Biochemist: Which surface does this minibinder cover on its target, the addiction module antidote protein from Alphaproteobacteria? Here are the starting sequences.

Target: MSNKIELTTFDAVEAAKDPAVQIELLNMAWEDGNSEAITHALSVIAKARGMSATAEEAGITRPALYKALSEKGNPSLSSLLGIMRALGVKADFHLA

Binder: SIYEETKAAYGLSMLIIAALKVTIRENKASGDKKDKAMIPAYEKALKTVEEIMAALKEMLDNN

Co-folded model of the target and the binder:
Amino acid sequence: MSNKIELTTFDAVEAAKDPAVQIELLNMAWEDGNSEAITHALSVIAKARGMSATAEEAGITRPALYKALSEKGNPSLSSLLGIMRALGVKADFHLA
Amino acid sequence: SIYEETKAAYGLSMLIIAALKVTIRENKASGDKKDKAMIPAYEKALKTVEEIMAALKEMLDNN
């Protein structure tokens, strides 16, 4: 279960707590280049680590964090990078 | 609503795909022959969920 998906049952709550899954989800979103996918992935990570704690570390209010990571959110580049820093995640690029 | 349910299903499919990719990667790195033998089944599941996600995205885009 923790390191292996059984093909009969999927536990989304447990999967969302796994750092490997969190990073894979974010990497998938980044490769797609879809801003909604990126903010969704970050919202999964932020919810798993605590929205209030993430907002505090990012230097913004909890409602502002929620709005930035919402479906229609379009955070500035500086806001996005600040949220990623608060979550302890870092982009690493390589030639495809 | 149907839109909200479709959006939730889309988000869930993304999470499932991420988890499958992690599982496949771990099984490829495993020294356990049984883990490696499961890779084709997981890869088939991954392809299926990716197709479902694409269909859900198309449904959302048509709203």
């Amino acid at each position: 279960m923790s390191n292996k998906i059984e093909l009969t049952t999927f536990d989304a709550v447990e999967a969302a707590k796994d750092p490997a899954v969190q990073i894979e989800l974010l990497n998938m979103a980044w490769e797609d280049g879809n801003s909604e996918a990126i903010t969704h992935a970050l919202s999964v990570i932020a919810k798993a680590r605590g929205m209030s704690a993430t907002a505090e570390e990012a230097g913004i209010t909890r409602p502002a964090l929620y709005k930035a990571l919402s479906e229609k959110g379009n955070p500035s580049l500086s806001s996005l990078l600040g949220i990623m820093r608060a979550l302890g995640v870092k982009a690493d690029f390589h030639l495809a | 609503s149907i839109y909200e349910e479709t959006k939730a299903a889309y988000g869930l499919s993304m999470l499932i795909i991420a988890a499958l990719k992690v599982t496949i990667r771990e099984n490829k790195a495993s020294g356990d022959k049984k883990d490696k033998a499961m890779i084709p089944a997981y890869e088939k599941a991954l392809k299926t969920v990716e197709e479902i996600m694409a269909a859900l995205k198309e449904m959302l885009d048509n709203n």

Structural biologist: A largely helical patch. The binder's first helix lies against the target's nonpolar A12, A16, A20, V21, L25 and M28, along with F10 in a loop and the acidic E24 and E71. All structures and outcomes here are computed, with no experimental confirmation. Every replacement falls in that binder helix, and each mutant is compared with the template, the best design so far.

Biochemist: The binder's E26 has no steady contact with the target. Will E to A at position 26 let the binder engage more strongly?

Structural biologist: No, about as strongly, by prediction. The pose shifts, but alanine finds no partner either, so the template stays.

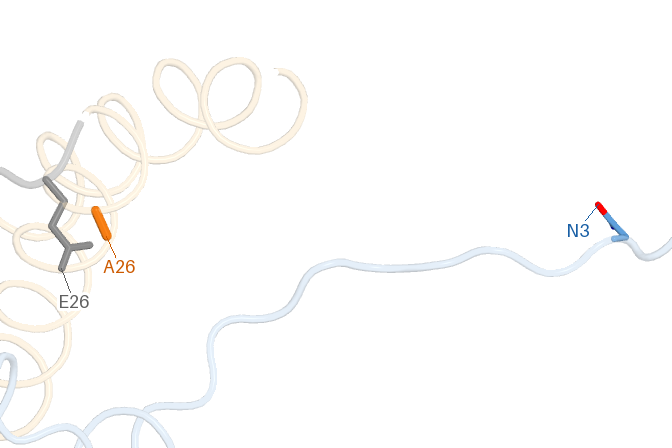
E to A at position 26 near the target's N3, with the old side chain gray, the new one orange and target residues blue. Dashes in these pictures mark polar contacts in a single prediction; the text goes by what most predictions agree on, which may be fewer bonds.

Biochemist: The binder's A18 packs against the target's E24 and L25. Would A to K at position 18 hurt how it sticks?

Structural biologist: Yes, it's predicted to hurt badly, and no reliable binding arrangement emerges. Lysine could in principle pair with E24, but it is probably too long for the space alanine occupies.

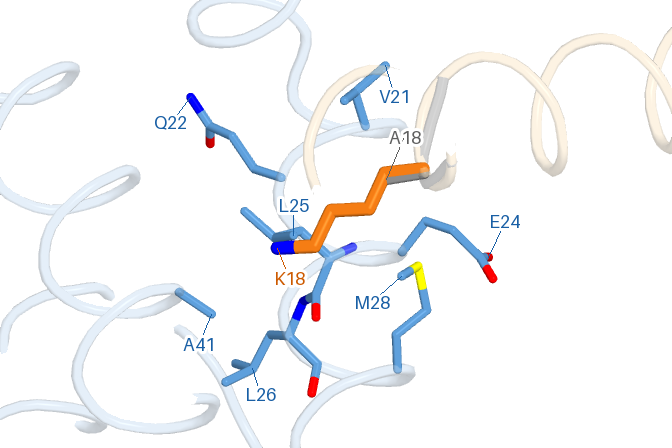
A to K at position 18, laid onto the template's pose, with the target's V21, E24, L25 and M28.

Biochemist: The binder's T23 makes no lasting contact. Is binding lower or higher after T to I at position 23?

Structural biologist: Neither; the prediction is essentially the same. Isoleucine also stays clear of the target, so its greasier surface presumably has nothing to cover.

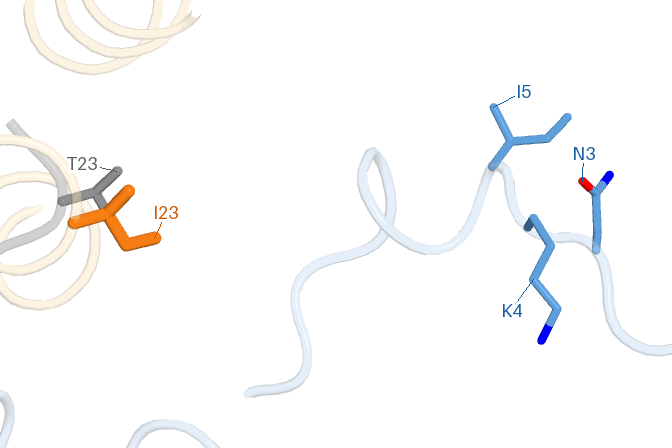
T to I at position 23, with the target's N3, K4 and I5.

Biochemist: Back to the alanine against the target's E24 and L25. Will A to E at position 18 strengthen engagement?

Structural biologist: No, the binder is expected to engage far less strongly, and its placement becomes uncertain. Repulsion from E24 could contribute, but since both charges fare badly, size is the simpler explanation.

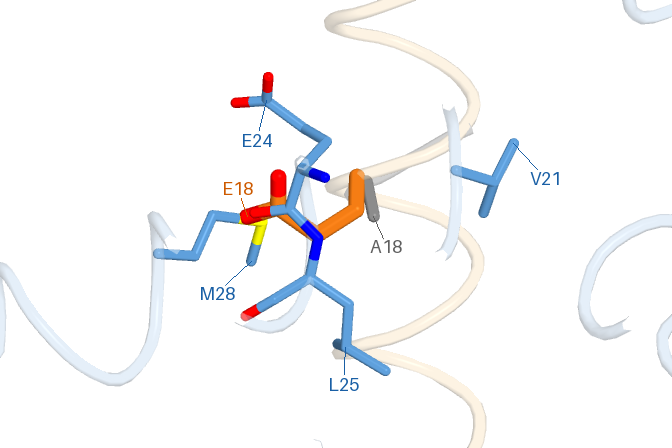
A to E at position 18, laid onto the template's pose, with the target's V21, E24, L25 and M28.

Biochemist: The binder's N27 has no regular partner on the target. Would N to W at position 27 hurt?

Structural biologist: No, likely no real effect on predicted binding. Even tryptophan makes no steady contact from here, which suggests the position lies outside the interface.

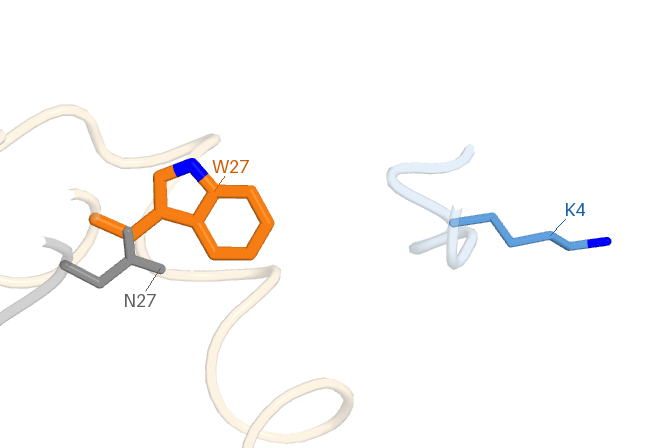
N to W at position 27, with the target's K4.

Biochemist: The binder's L15 rests on the target's F10, A12 and A16. Is binding lower or higher after L to W at position 15?

Structural biologist: Neither; it's computed to be about the same. Tryptophan keeps the target's A16 and trades F10 and A12 for V21, Q22, L25 and V44. One mostly nonpolar patch seems to substitute for another, and the template keeps leucine.

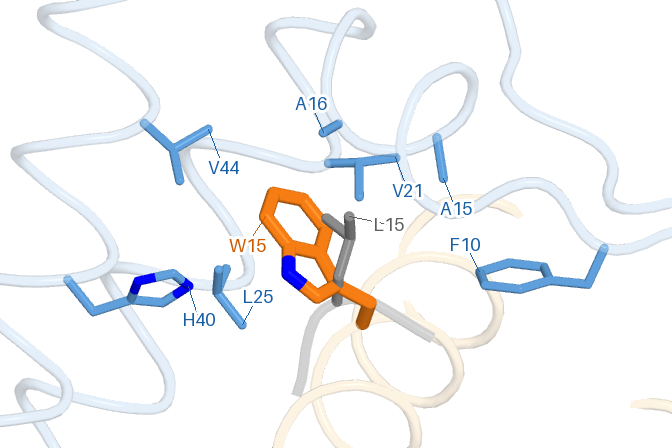
L to W at position 15, with the target's F10, A16, V21, L25 and V44.

Biochemist: The binder's R25 forms a salt bridge with the target's E24. Will R to K at position 25 make it engage more strongly?

Structural biologist: No, about as strongly in the prediction. The bridge disappears, and the binder's A19 leaves the target's F10. Exposed ion pairs compete with water, which may be why this one seems dispensable.

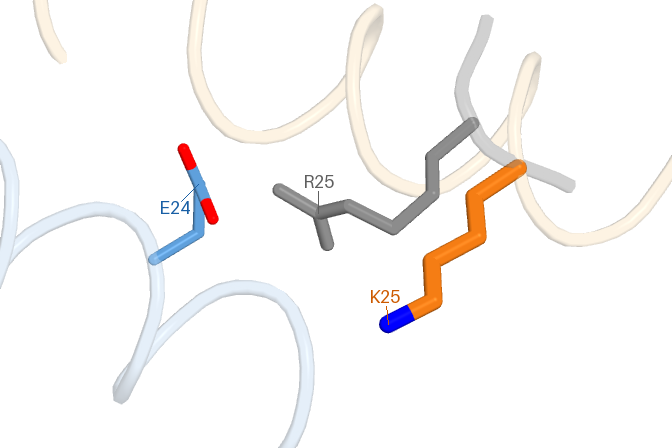
R to K at position 25, with the target's E24.

Biochemist: The binder's G11 only grazes the target's H40. Would G to S at position 11 hurt?

Structural biologist: No, it's predicted to help, actually, and this mutant becomes the template. Serine also just brushes H40, so the contacts don't explain the gain. Replacing flexible glycine might steady the helix.

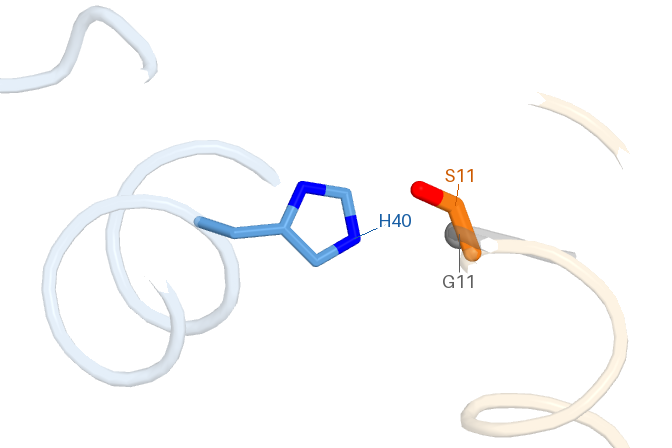
G to S at position 11, with the target's H40.

Biochemist: The binder's A18 still sits against the target's E24 and L25. Is binding lower or higher after A to M at position 18?

Structural biologist: Far lower, by prediction, again with no dependable pose. Methionine is uncharged and flexible, yet fares like lysine and glutamate. I infer that the helix lies too close to the target here for any long side chain.

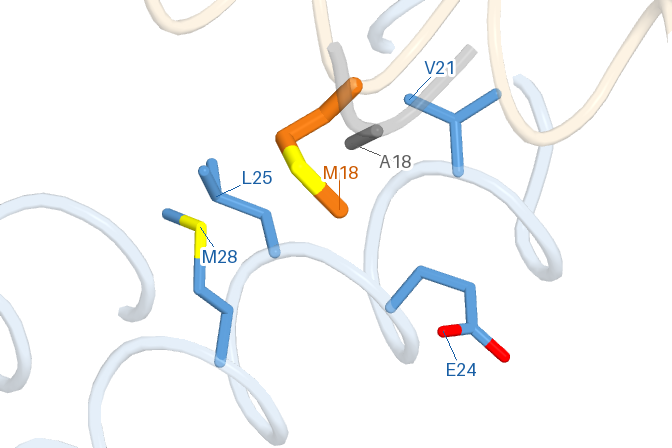
A to M at position 18, with the target's V21, E24, L25 and M28.

Biochemist: The binder's I16 leans on the target's F10. Will I to T at position 16 tighten engagement?

Structural biologist: No, the modelled strength is about the same. Threonine only skims the target's F10 and A12, and the pose shifts. The binder's L15 loses F10, but its L20 picks up that ring, its M14 meets the target's L25, and its K7 pairs with the target's E36. These may offset the loss. The template keeps isoleucine.

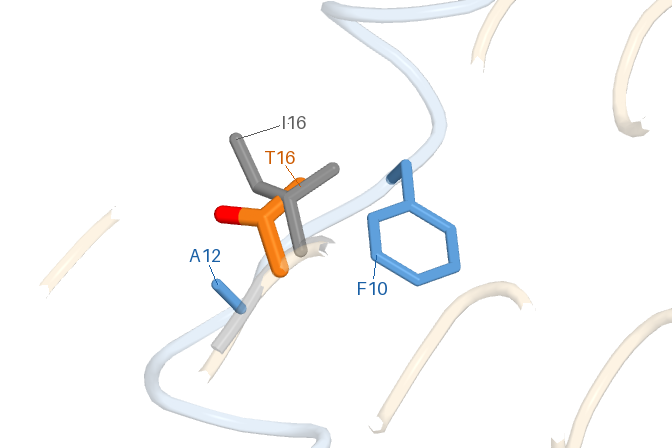
I to T at position 16, with the target's F10 and A12.

Biochemist: In the template carrying S11, the binder's R25 still pairs with the target's E24. Would R to K at position 25 hurt in this setting?

Structural biologist: No, again no real effect is predicted. The bridge goes, and the binder's L15 leaves the target's F10. Meanwhile the binder's K7 pairs with the target's E36, and its M14 settles on the target's L25 and M28. The interface appears able to adjust without that bridge.

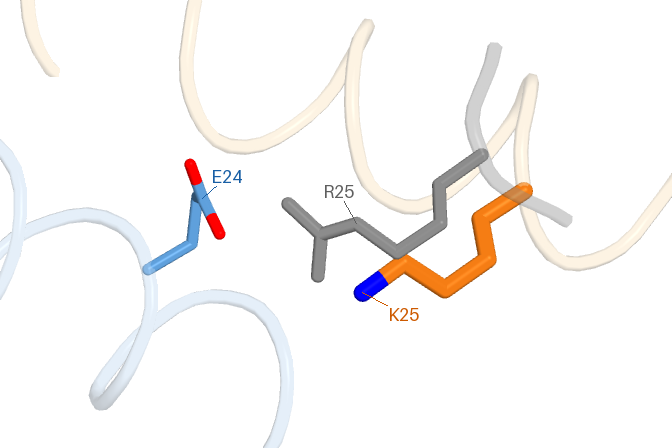
R to K at position 25 in the S11 template, with the target's E24.

Biochemist: The binder's L15 covers the target's F10, A12 and A16. Is binding lower or higher after L to R at position 15?

Structural biologist: Much lower, the prediction says. Arginine touches only the target's L25, the pose moves, and the binder's I16 loses the target's F10. New contacts from the binder's L20 and T23 to F10, and from its M14 to the target's M28, don't make up for it. Since bulky tryptophan is tolerated, the likely problem is a charge in a nonpolar patch.

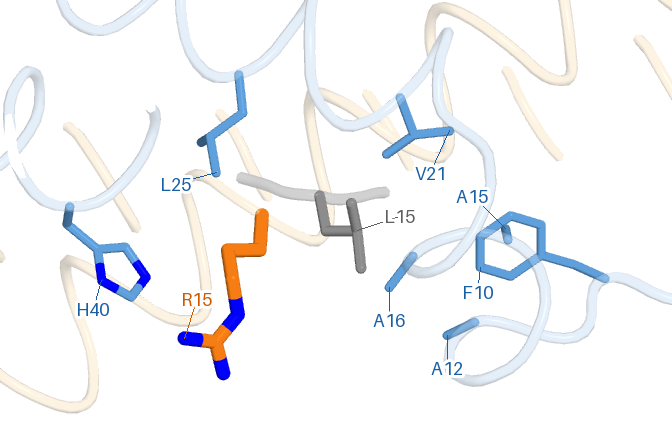
L to R at position 15, with the target's F10, A12, A16 and L25.

Biochemist: The binder's E26 still lacks a steady partner. Will E to R at position 26 let it engage more strongly?

Structural biologist: Yes, more strongly by prediction, and this is the new template, with S11 and R26. Arginine forms a salt bridge with D18 in a target loop. The binder's K7 also gains the target's E36, and its M14 gains L25 and M28, but those contacts appear in a neutral mutant too. As merely removing the acid with alanine changes little, reaching D18 is the likelier cause.

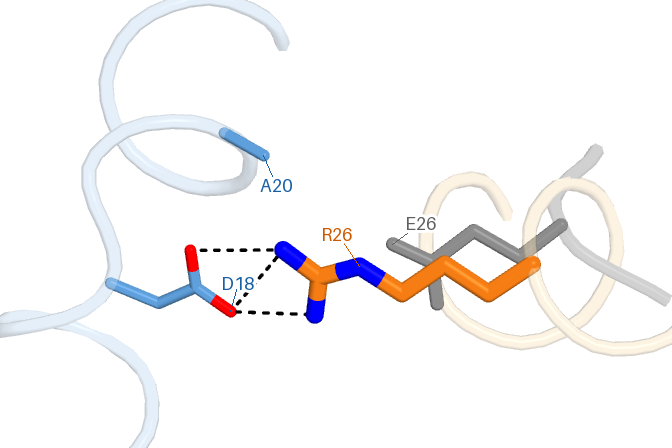
E to R at position 26, with the target's D18 and A20.

Biochemist: The binder's K21 lies against the target's E24. Would K to E at position 21 hurt?

Structural biologist: Yes, it's predicted to hurt, so lysine stays. Glutamate still packs against E24, but that brings two negative charges together, and they probably repel.

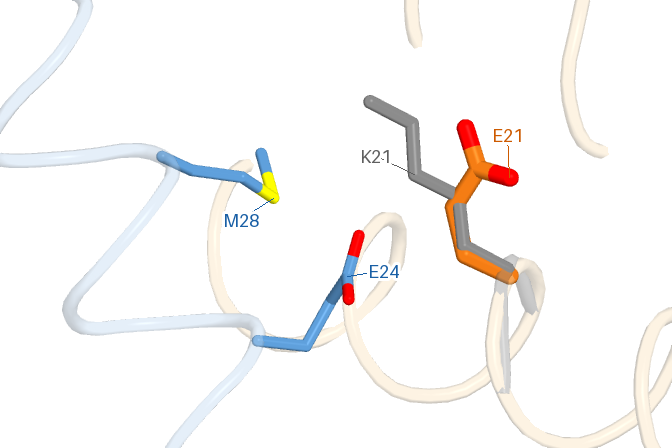
K to E at position 21, with the target's E24 and M28.

Biochemist: And the binder's R25, bridged to the target's E24: is binding lower or higher after R to P at position 25?

Structural biologist: Neither; it's expected to be essentially the same. Proline makes no steady contact, while the binder's K57 pairs with the target's D32. Again the bridge to E24 looks optional. Proline usually strains a helix, though, so I wouldn't generalize from this tolerance. The template keeps arginine.

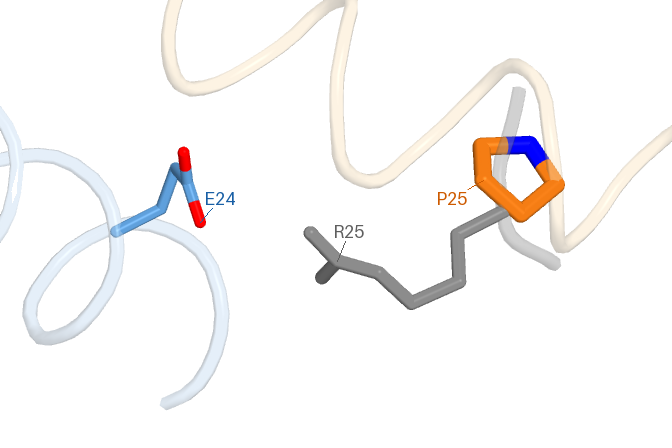
R to P at position 25, with the target's E24.

Biochemist: The binder's K21 touches the target's E24 without a salt bridge. Will K to R at position 21 strengthen engagement?

Structural biologist: No, predicted strength hardly changes, and the template stays. Arginine keeps the packing and adds a bridge to E24, and the binder's K57 pairs with the target's D32. Avoiding repulsion here seems to matter more than perfecting an ion pair.

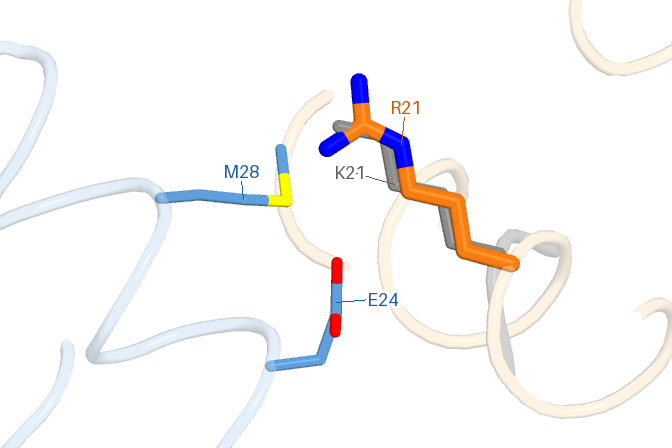
K to R at position 21, with the target's E24 and M28.

Biochemist: In the current template, the binder's S11 rests against the target's H40. Would S to Y at position 11 hurt?

Structural biologist: No, predicted binding improves, and this mutant becomes the template, keeping R26. Tyrosine packs against the target's E36, A37 and H40, and the binder's K7 now also rests on E36. The ring probably covers helical surface that serine is too short to reach.

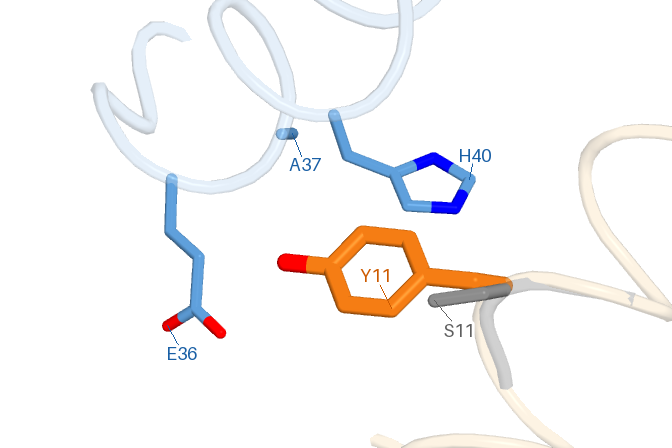
S to Y at position 11, with the target's E36, A37 and H40.

Biochemist: The binder's V22 nestles among the target's A20, V21 and E24. Is binding lower or higher after V to W at position 22?

Structural biologist: Far lower in the prediction. Tryptophan keeps A20 and V21 but loses E24, and the bridge from the binder's R26 to the target's D18 breaks. The large ring likely props this part of the helix away from the target, so valine stays.

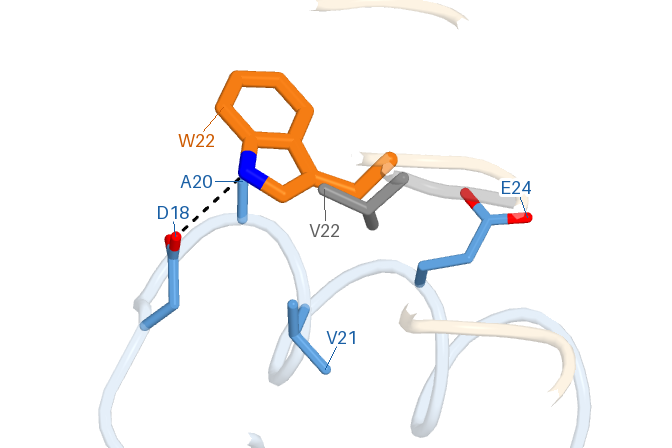
V to W at position 22, with the target's D18, A20, V21 and E24.

Biochemist: Which design is best overall?

Structural biologist: The template carrying G to Y at position 11, reached through serine, and E to R at position 26. It is predicted to bind far better than the start, with a confidently modelled interface.

Final binder: SIYEETKAAYYLSMLIIAALKVTIRRNKASGDKKDKAMIPAYEKALKTVEEIMAALKEMLDNN

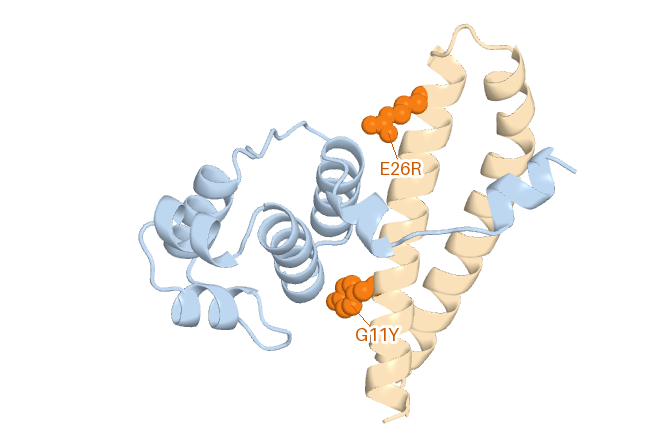
The whole final complex, with the target pale blue, the binder pale orange and the side chains that differ from the start as orange spheres.

Biochemist: So what does this target want from a binder?

Structural biologist: The predictions favor a helix with a close-fitting nonpolar face. It needs a small residue at 18, against the target's E24 and L25, and a compact one like valine at 22. Position 15 suits a hydrophobe, leucine or tryptophan. The binder's M14, I16, I17 and A19 complete that face, though only I16 is varied, and it tolerates threonine.

Around this core, they favor tyrosine at 11 over the target's E36, A37 and H40, arginine at 26 reaching its D18, and a positive side chain at 21 beside its E24. The binder's K7 pairs with the target's E36 and E71, but its worth is untested. Positions 23, 25 and 27 look permissive. Avoid long side chains at 18, a bulky ring at 22, a charged residue like arginine at 15 and an acid at 21.